# Mutating a minibinder against a zinc-ribbon protein

The target is a zinc-ribbon domain-containing protein from Ferrithrix thermotolerans.

Target sequence: MPNCHTCALPVPNSANVCSYCGVGLDGSGQYRVSKDGDKFTLSAGGVVVAVATPKEEVFQLKRPGALASENYLVPVDGSANPSVAILNRALDSIVQLTFEGSKSTSISATVETGLVSLRLMLRRDGEIGVHLINGDGAVVLFASQDQDSNDIGLDLLLMKPNPELLPMGYFGIIVALMQYALK

Starting binder: GDEEFKELAKRHLEDFKADEDFDVSGLKDMNEEDLDNLVDGLLEFAKSDAWDNEEAFKDVLREYGISVETEEEKDNLVLMFILFKRAASKLLGR

Predicted complex (target, then binder):
Amino acid sequence: MPNCHTCALPVPNSANVCSYCGVGLDGSGQYRVSKDGDKFTLSAGGVVVAVATPKEEVFQLKRPGALASENYLVPVDGSANPSVAILNRALDSIVQLTFEGSKSTSISATVETGLVSLRLMLRRDGEIGVHLINGDGAVVLFASQDQDSNDIGLDLLLMKPNPELLPMGYFGIIVALMQYALK
Amino acid sequence: GDEEFKELAKRHLEDFKADEDFDVSGLKDMNEEDLDNLVDGLLEFAKSDAWDNEEAFKDVLREYGISVETEEEKDNLVLMFILFKRAASKLLGR
């Protein structure tokens, strides 16, 4: 019985959607990243699936209740533009983000299937909207800010995700956006 | 330089020592002289050929009475190593 890529709970092979968190087994669907104090939480269908905890400017990215991090979000020094990296447990950089001003962020991810180029585009209207666009020009993630100011967060719609970036790659990208670009 | 590295390393260690949620065996018991000795050892290690080896970093910490047993302590040691490498790269050119 395979595990859901998003919440890690076991699901039947015949299912197209996880019965626990409501996202597709390919990881597509609705998520939320919220900030409570200095911590970030990724959830789907009201189920917490990951937590980012800051320690000394580094974020430890963990499953709920896990004692060990799956990933780390680390600032990268020495760039003309602010940059961050997402590291795996072997401390290899699997995602690099470079903020290129107020409208876009260049993202490159190194996965087993090769190099993935992504671009975050910010829209400036009455509500903050964010598109994550792949190399083919398709939107793979749409994010918008909840107007309720007491619960700081972004509502996410993930479309045709790269399975090698689920869920920590996408979670870390949004944490970096909220921490370094959407101040 | 060397002094900037020592200042940053000591600040990180003091912050971790004060953090109730940061568990690494031996750190909470260190006095100021112990911390200064550790910082000097870390500077020497940062200049060595083994500076980017996690097991060697762990051995240096062990020489100063810092050890890890639990999964949480091991994760915290990895965080210490990330910060050490960042400081060495930024301030010592490693």

The structures were predicted, and every statement about binding was inferred from them rather than measured.

1. The first design combined D29E, in a binder loop, with E63K, in helix 3. Neither original residue had a lasting contact with the target. The pair gave a predicted gain and became the reference against which the next design was judged. Glu29 and Lys63 also stayed off the interface, although the binder's Arg86 now lay against target Asp77 in addition to forming a salt bridge with it. The contacts do not really explain the gain, and neither mutation can be credited alone.

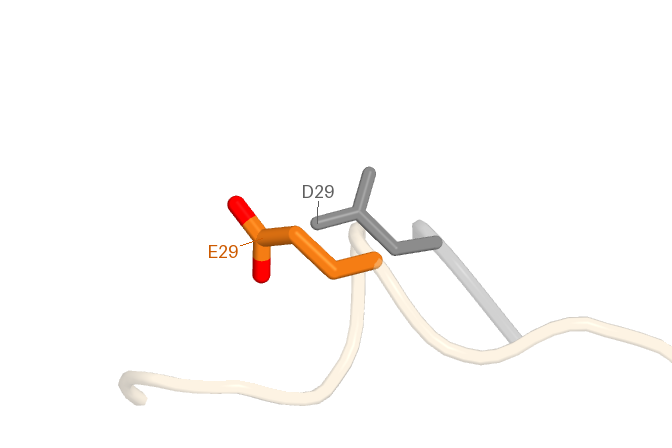
D29E, with no target residue near enough to draw; in the close-ups the old side chain is gray, the new one orange and the target's residues blue. The close-ups each come from a single predicted structure, whose polar contacts are dashed; only those that persist from model to model count as bonds in the text.

2. E72L and D75R were made together in helix 4. The binder's Glu72 had only grazed target Leu67, whereas its Asp75 hydrogen-bonded to target Gln60, Ser69 and Tyr72, engaged the Ser69 backbone and rested against Ala68. The result was a large predicted loss, and the reference was kept. The binder could no longer be placed reliably on the target. I suspect D75R, since a long cation cannot stand in for a short carboxylate that accepts hydrogen bonds, but E72L may have contributed.

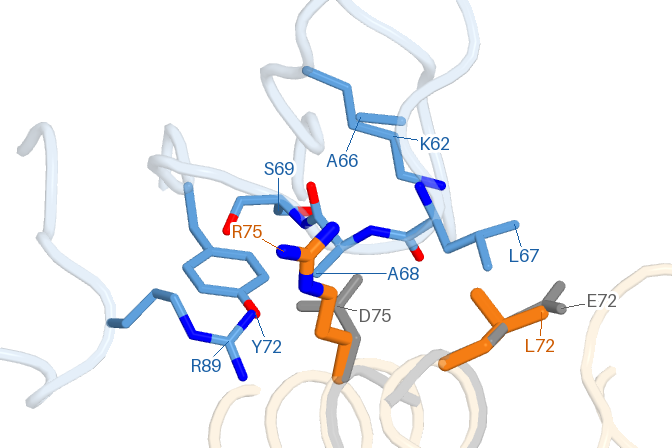
D75R and E72L, overlaid on the reference pose, with target residues including Leu67, Ala68, Ser69 and Tyr72.

3. D15N changed a helix 1 aspartate that pressed against target Glu56, an arrangement that held like charges close together. This brought a large predicted gain, and the design became the reference. Asn15 remained against Glu56 and now hydrogen-bonded to it, while the binder's Ile82 picked up target Leu87. The amide is about the same size as the carboxylate but is neutral and can donate a hydrogen bond, so it probably turned a repulsion into an attraction.

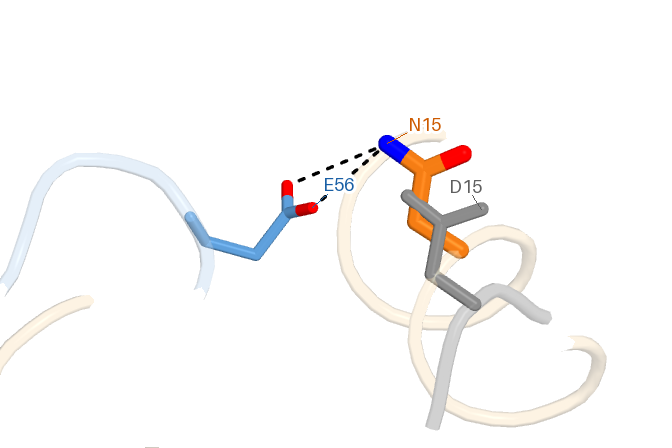
D15N beside target Glu56.

4. Next came E32D, in helix 2 away from the interface, and V78L, in helix 4, where the valine touched target Tyr72 and Leu91. Predicted binding was essentially unchanged, so neither was retained. Leu78 kept the valine's partners and reached target Arg89 too. Nearby, the binder's Leu83 and Arg86 added contacts, but its Ile82 lost Leu87 and Arg86 no longer lay against Asp77. The larger side chain seems to have rearranged the packing without improving it.

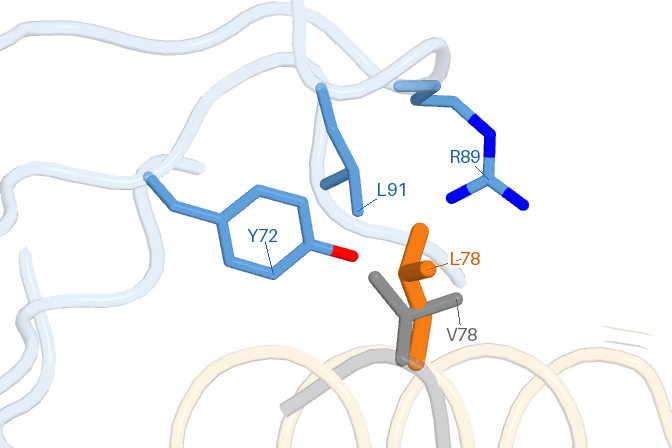
V78L with target Tyr72, Arg89 and Leu91.

5. A9V replaced a helix 1 alanine that did not engage the target. The prediction showed neither gain nor loss, and the reference stood. Val9 found no partner on the target either, so its extra bulk presumably had nothing to act on.

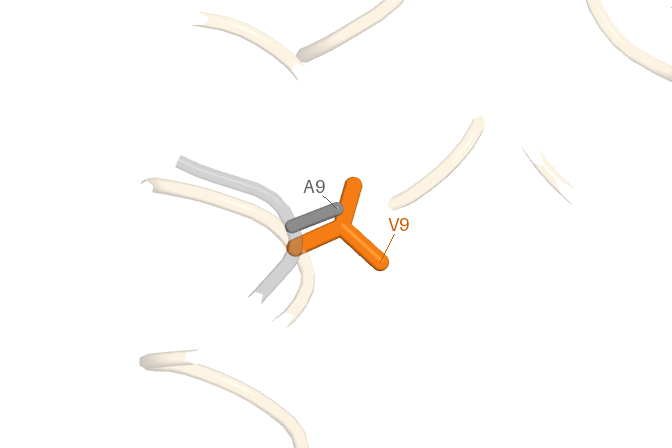
A9V, with no target residue close enough to be drawn.

6. D75Q and R86N altered the charged contacts near either end of helix 4. Asp75 held its hydrogen-bond network around target Ser69, while Arg86 formed salt bridges with target Glu57 and Asp77 and leaned on Pro75. A predicted loss followed, and both mutations were dropped. Gln75 merely rested against target Leu67 and Ala68, its hydrogen bonds gone, and Asn86 was left with a hydrogen bond to the Pro75 backbone. Glutamine may be too long for the first site, and asparagine lacks the reach and charge for the second; either could account for the loss.

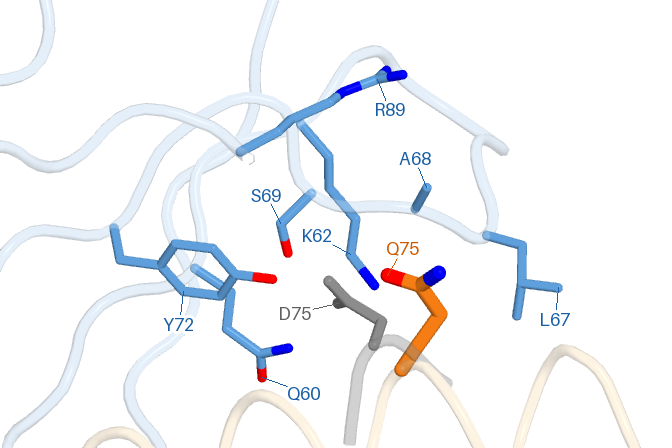
D75Q with target residues including Gln60, Leu67, Ala68, Ser69 and Tyr72.

7. R86D, made alone, reversed the charge of the binder arginine that bridged target Glu57 and Asp77. The predicted loss was large, and Arg86 stayed. Asp86 only brushed target Pro75, both salt bridges were gone, and the binder's His12 no longer lay against Glu56. A carboxylate is probably unwelcome in this acidic patch, quite apart from the arginine contacts it gives up.

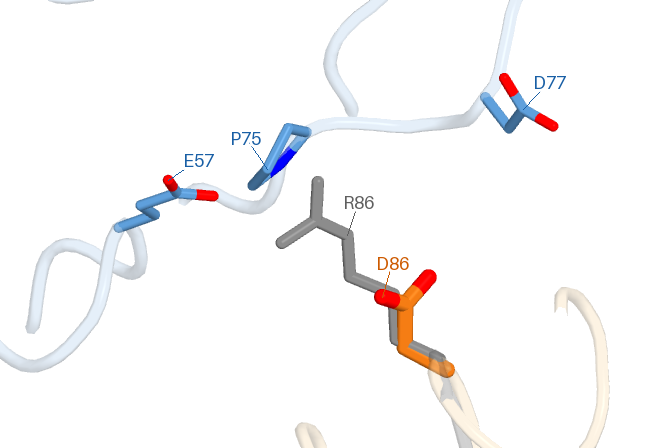
R86D with target Glu57, Pro75 and Asp77.

8. L79V shortened a helix 4 leucine that lay against target Lys55 and Val58. It produced a predicted gain and was carried forward in the new reference. Val79 kept Val58 and exchanged Lys55 for Gln60 and Tyr72. Target Lys55, in turn, now met the binder's Phe16 and Phe22 and hydrogen-bonded to the backbone of its Asp21. The smaller side chain likely fitted the target's strands better and left room for the lysine to settle against helix 1 and the following loop. The gain came even though Arg86 lost its salt bridge to target Glu57.

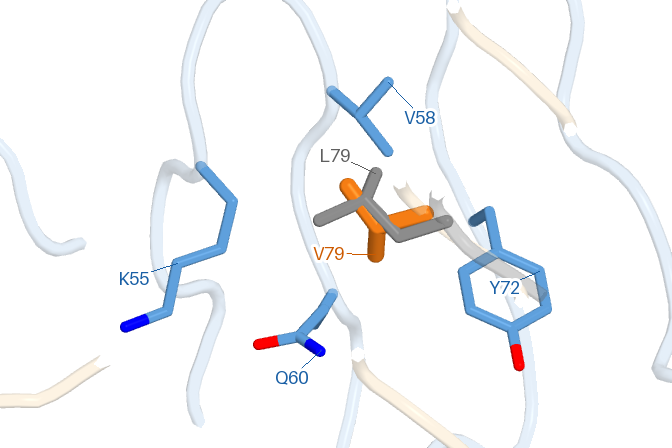
L79V with target Lys55, Val58, Gln60 and Tyr72.

9. D49E lengthened an acidic residue in a binder loop that had no regular contact with the target. Predicted binding held level, and the mutation was not kept. Glu49 was equally uninvolved, as one might expect of a conservative change outside the interface.

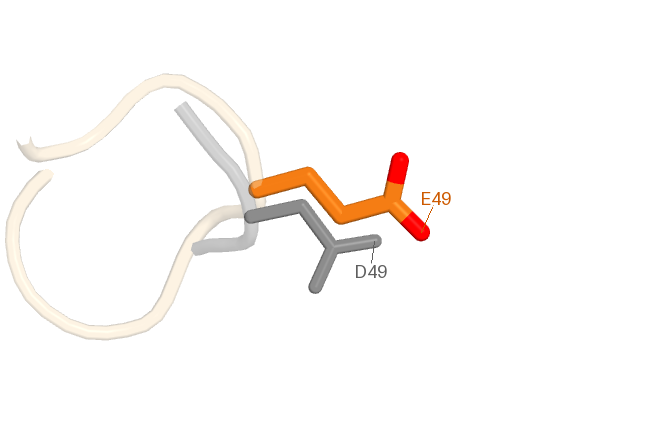
D49E, with no target residue within drawing distance.

10. I82W went into the hydrophobic middle of helix 4, where the isoleucine touched target Val58, Tyr72, Val74, Leu87 and Leu91. There was no appreciable predicted change, and Ile82 remained. Trp82 kept Val58, Val74 and Leu91 and added Pro75, but gave up Tyr72 and Leu87; the binder's Arg86 also stopped lying against Asp77. The patch apparently accommodates an indole, but the new contact seems only to have offset those lost.

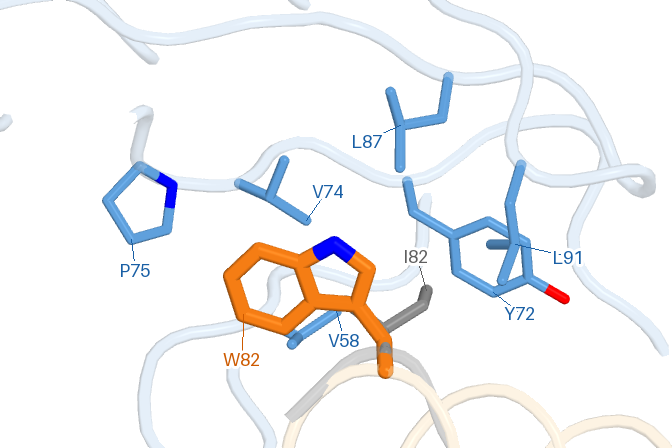
I82W with target Val58, Tyr72, Val74, Pro75, Leu87 and Leu91.

11. R11K exchanged one cation for another in helix 1, where the arginine formed salt bridges with target Glu56 and Glu57. The design came out about even with the reference in predicted binding and was set aside. Lys11 made only a glancing contact with Glu57. Those salt bridges may therefore be worth little, as is often true of pairs exposed to solvent.

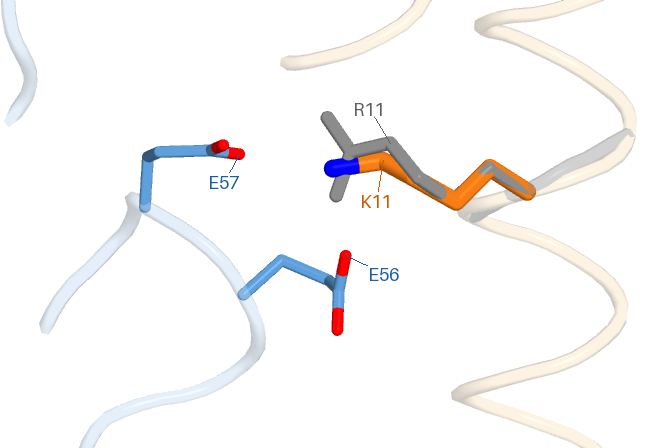
R11K with target Glu56 and Glu57.

12. N15D was paired with D75G. The binder's Asn15 had hydrogen-bonded to target Glu56, and its Asp75 to target Gln60, Ser69 and Tyr72. Together they caused a large predicted loss, leaving the reference as it was. No dependable binding arrangement emerged. Asp15 presumably restored the repulsion with Glu56, while glycine removed the hydrogen-bonding side chain and may have loosened helix 4. Earlier designs had docked with Asp15, which points toward D75G for the uncertain placement, though the effects were not separated.

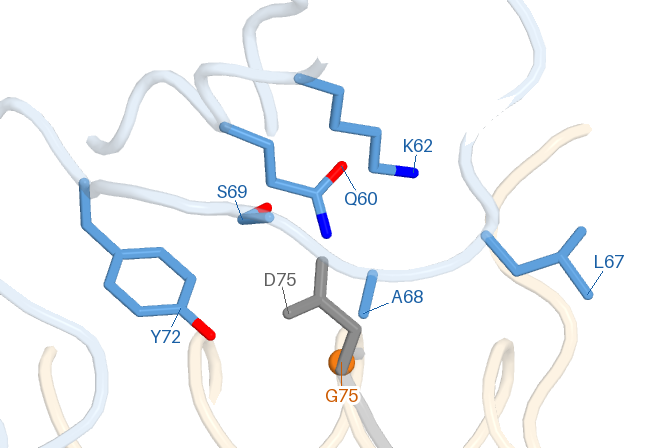
D75G, overlaid on the reference pose, with target residues including Gln60, Ser69 and Tyr72.

13. F16H put a smaller, more polar ring in place of the helix 1 phenylalanine that touched target Lys55 and Glu56. It made no real difference to predicted binding and was not adopted. His16 just skimmed Glu56, and the binder's Ile82 lost target Leu87. The phenyl ring's contacts with these charged side chains appear to be dispensable.

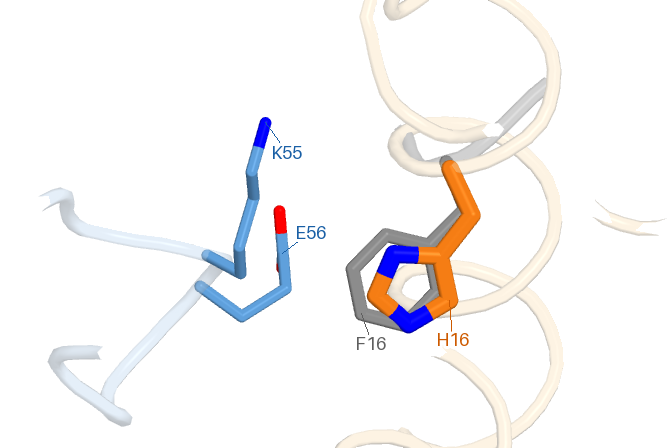
F16H with target Lys55 and Glu56.

14. V79W replaced the binder valine seated against target Val58, Gln60 and Tyr72. A large predicted loss ruled out carrying it forward. The complex no longer took on a well-defined arrangement, so I can only infer that the indole did not fit. That would agree with the series at this position, where valine did best, leucine was tolerated and tryptophan did worst.

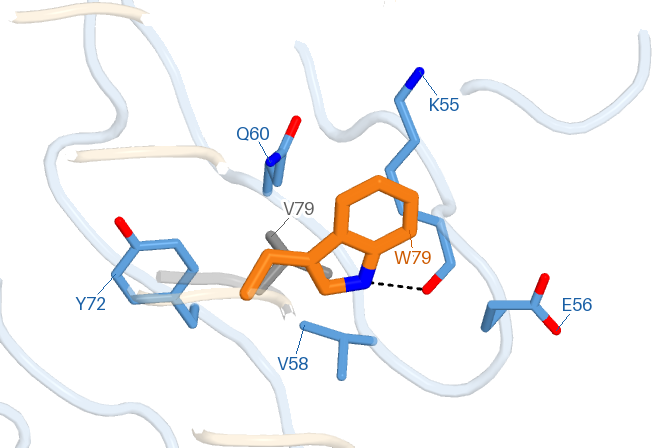
V79W with target Lys55, Glu56, Val58, Gln60 and Tyr72.

15. R11K returned, this time with D75N. In the reference, Arg11 paired with target Glu56 and Glu57, and Asp75 hydrogen-bonded to target Gln60, Ser69 and Tyr72. The combination gave a large predicted loss and was discarded. Lys11 had no persistent partner, and Asn75 kept the hydrogen bonds to Ser69 and Tyr72 but lost Gln60. The binder also lost Asp21's backbone bond to Lys55 and Arg86's packing against Asp77. Because R11K alone had been neutral, D75N is the likely cause, suggesting that this site needs the carboxylate itself and not just its shape.

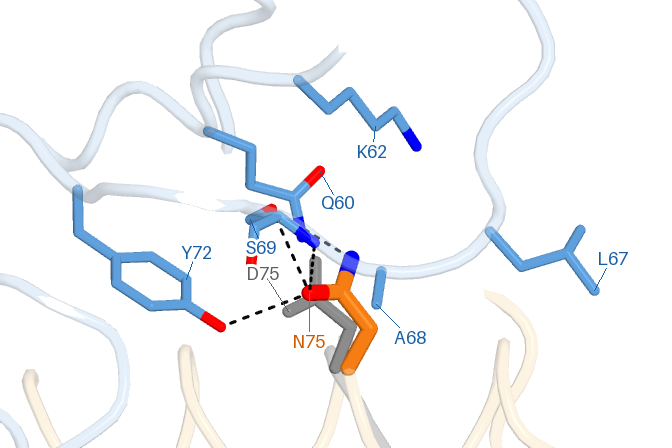
D75N with target residues including Gln60, Lys62, Ser69 and Tyr72.

16. D21N and E71D changed a binder loop residue whose backbone hydrogen-bonded to target Lys55 and a helix 4 residue that touched target Leu67. Predicted binding stayed about where it was, as did the reference. Asn21 and Asp71 preserved those contacts, and the binder's Glu72 also came to rest against Leu67. A backbone bond need not depend on the side chain, and the shorter acid could still reach the leucine, which probably explains the tolerance.

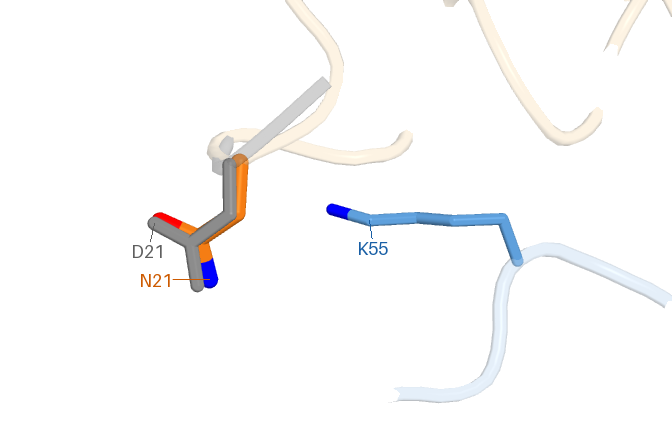
D21N beside target Lys55.

The best design overall was the eighth, carrying D29E, E63K, D15N and L79V. It showed a large predicted gain over the starting binder, and its interface was modelled with confidence.

Final binder: GDEEFKELAKRHLENFKADEDFDVSGLKEMNEEDLDNLVDGLLEFAKSDAWDNEEAFKDVLRKYGISVETEEEKDNLVVMFILFKRAASKLLGR

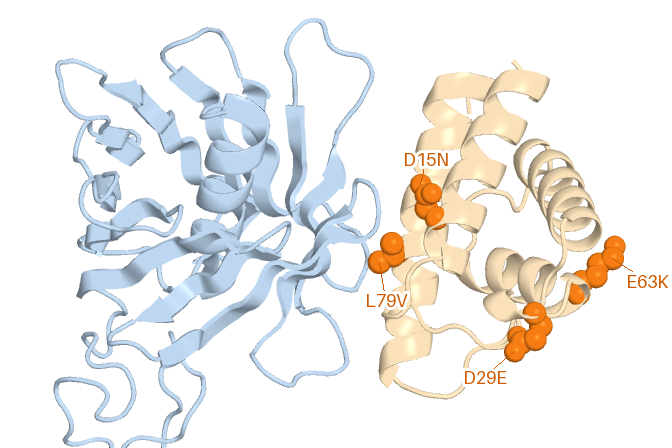
The final complex, with the target in pale blue, the binder in pale orange and the side chains that differ from the start as orange spheres.

The predictions favor a binder whose helix 4 lays hydrophobic residues across the target's strands, with a polar anchor on either side. One anchor is Asp75, which hydrogen-bonds to target Gln60, Ser69 and Tyr72. Every design that replaced it, even with asparagine, showed a predicted loss, although each carried a second mutation. The other is Arg86, which pairs with target Asp77 and lies against Pro75. Between them, position 79 does best with a small hydrophobic side chain such as valine against target Val58, Gln60 and Tyr72. Positions 78 and 82 accept larger hydrophobic residues but showed no benefit from them.

On helix 1, the predictions favor a neutral hydrogen-bond donor such as Asn15 facing target Glu56, while Arg11 and Phe16 are more negotiable. The things to avoid are acidic side chains at binder positions 15 and 86, where they face the target's own carboxylates, a bulky ring at 79, and giving up the aspartate at 75.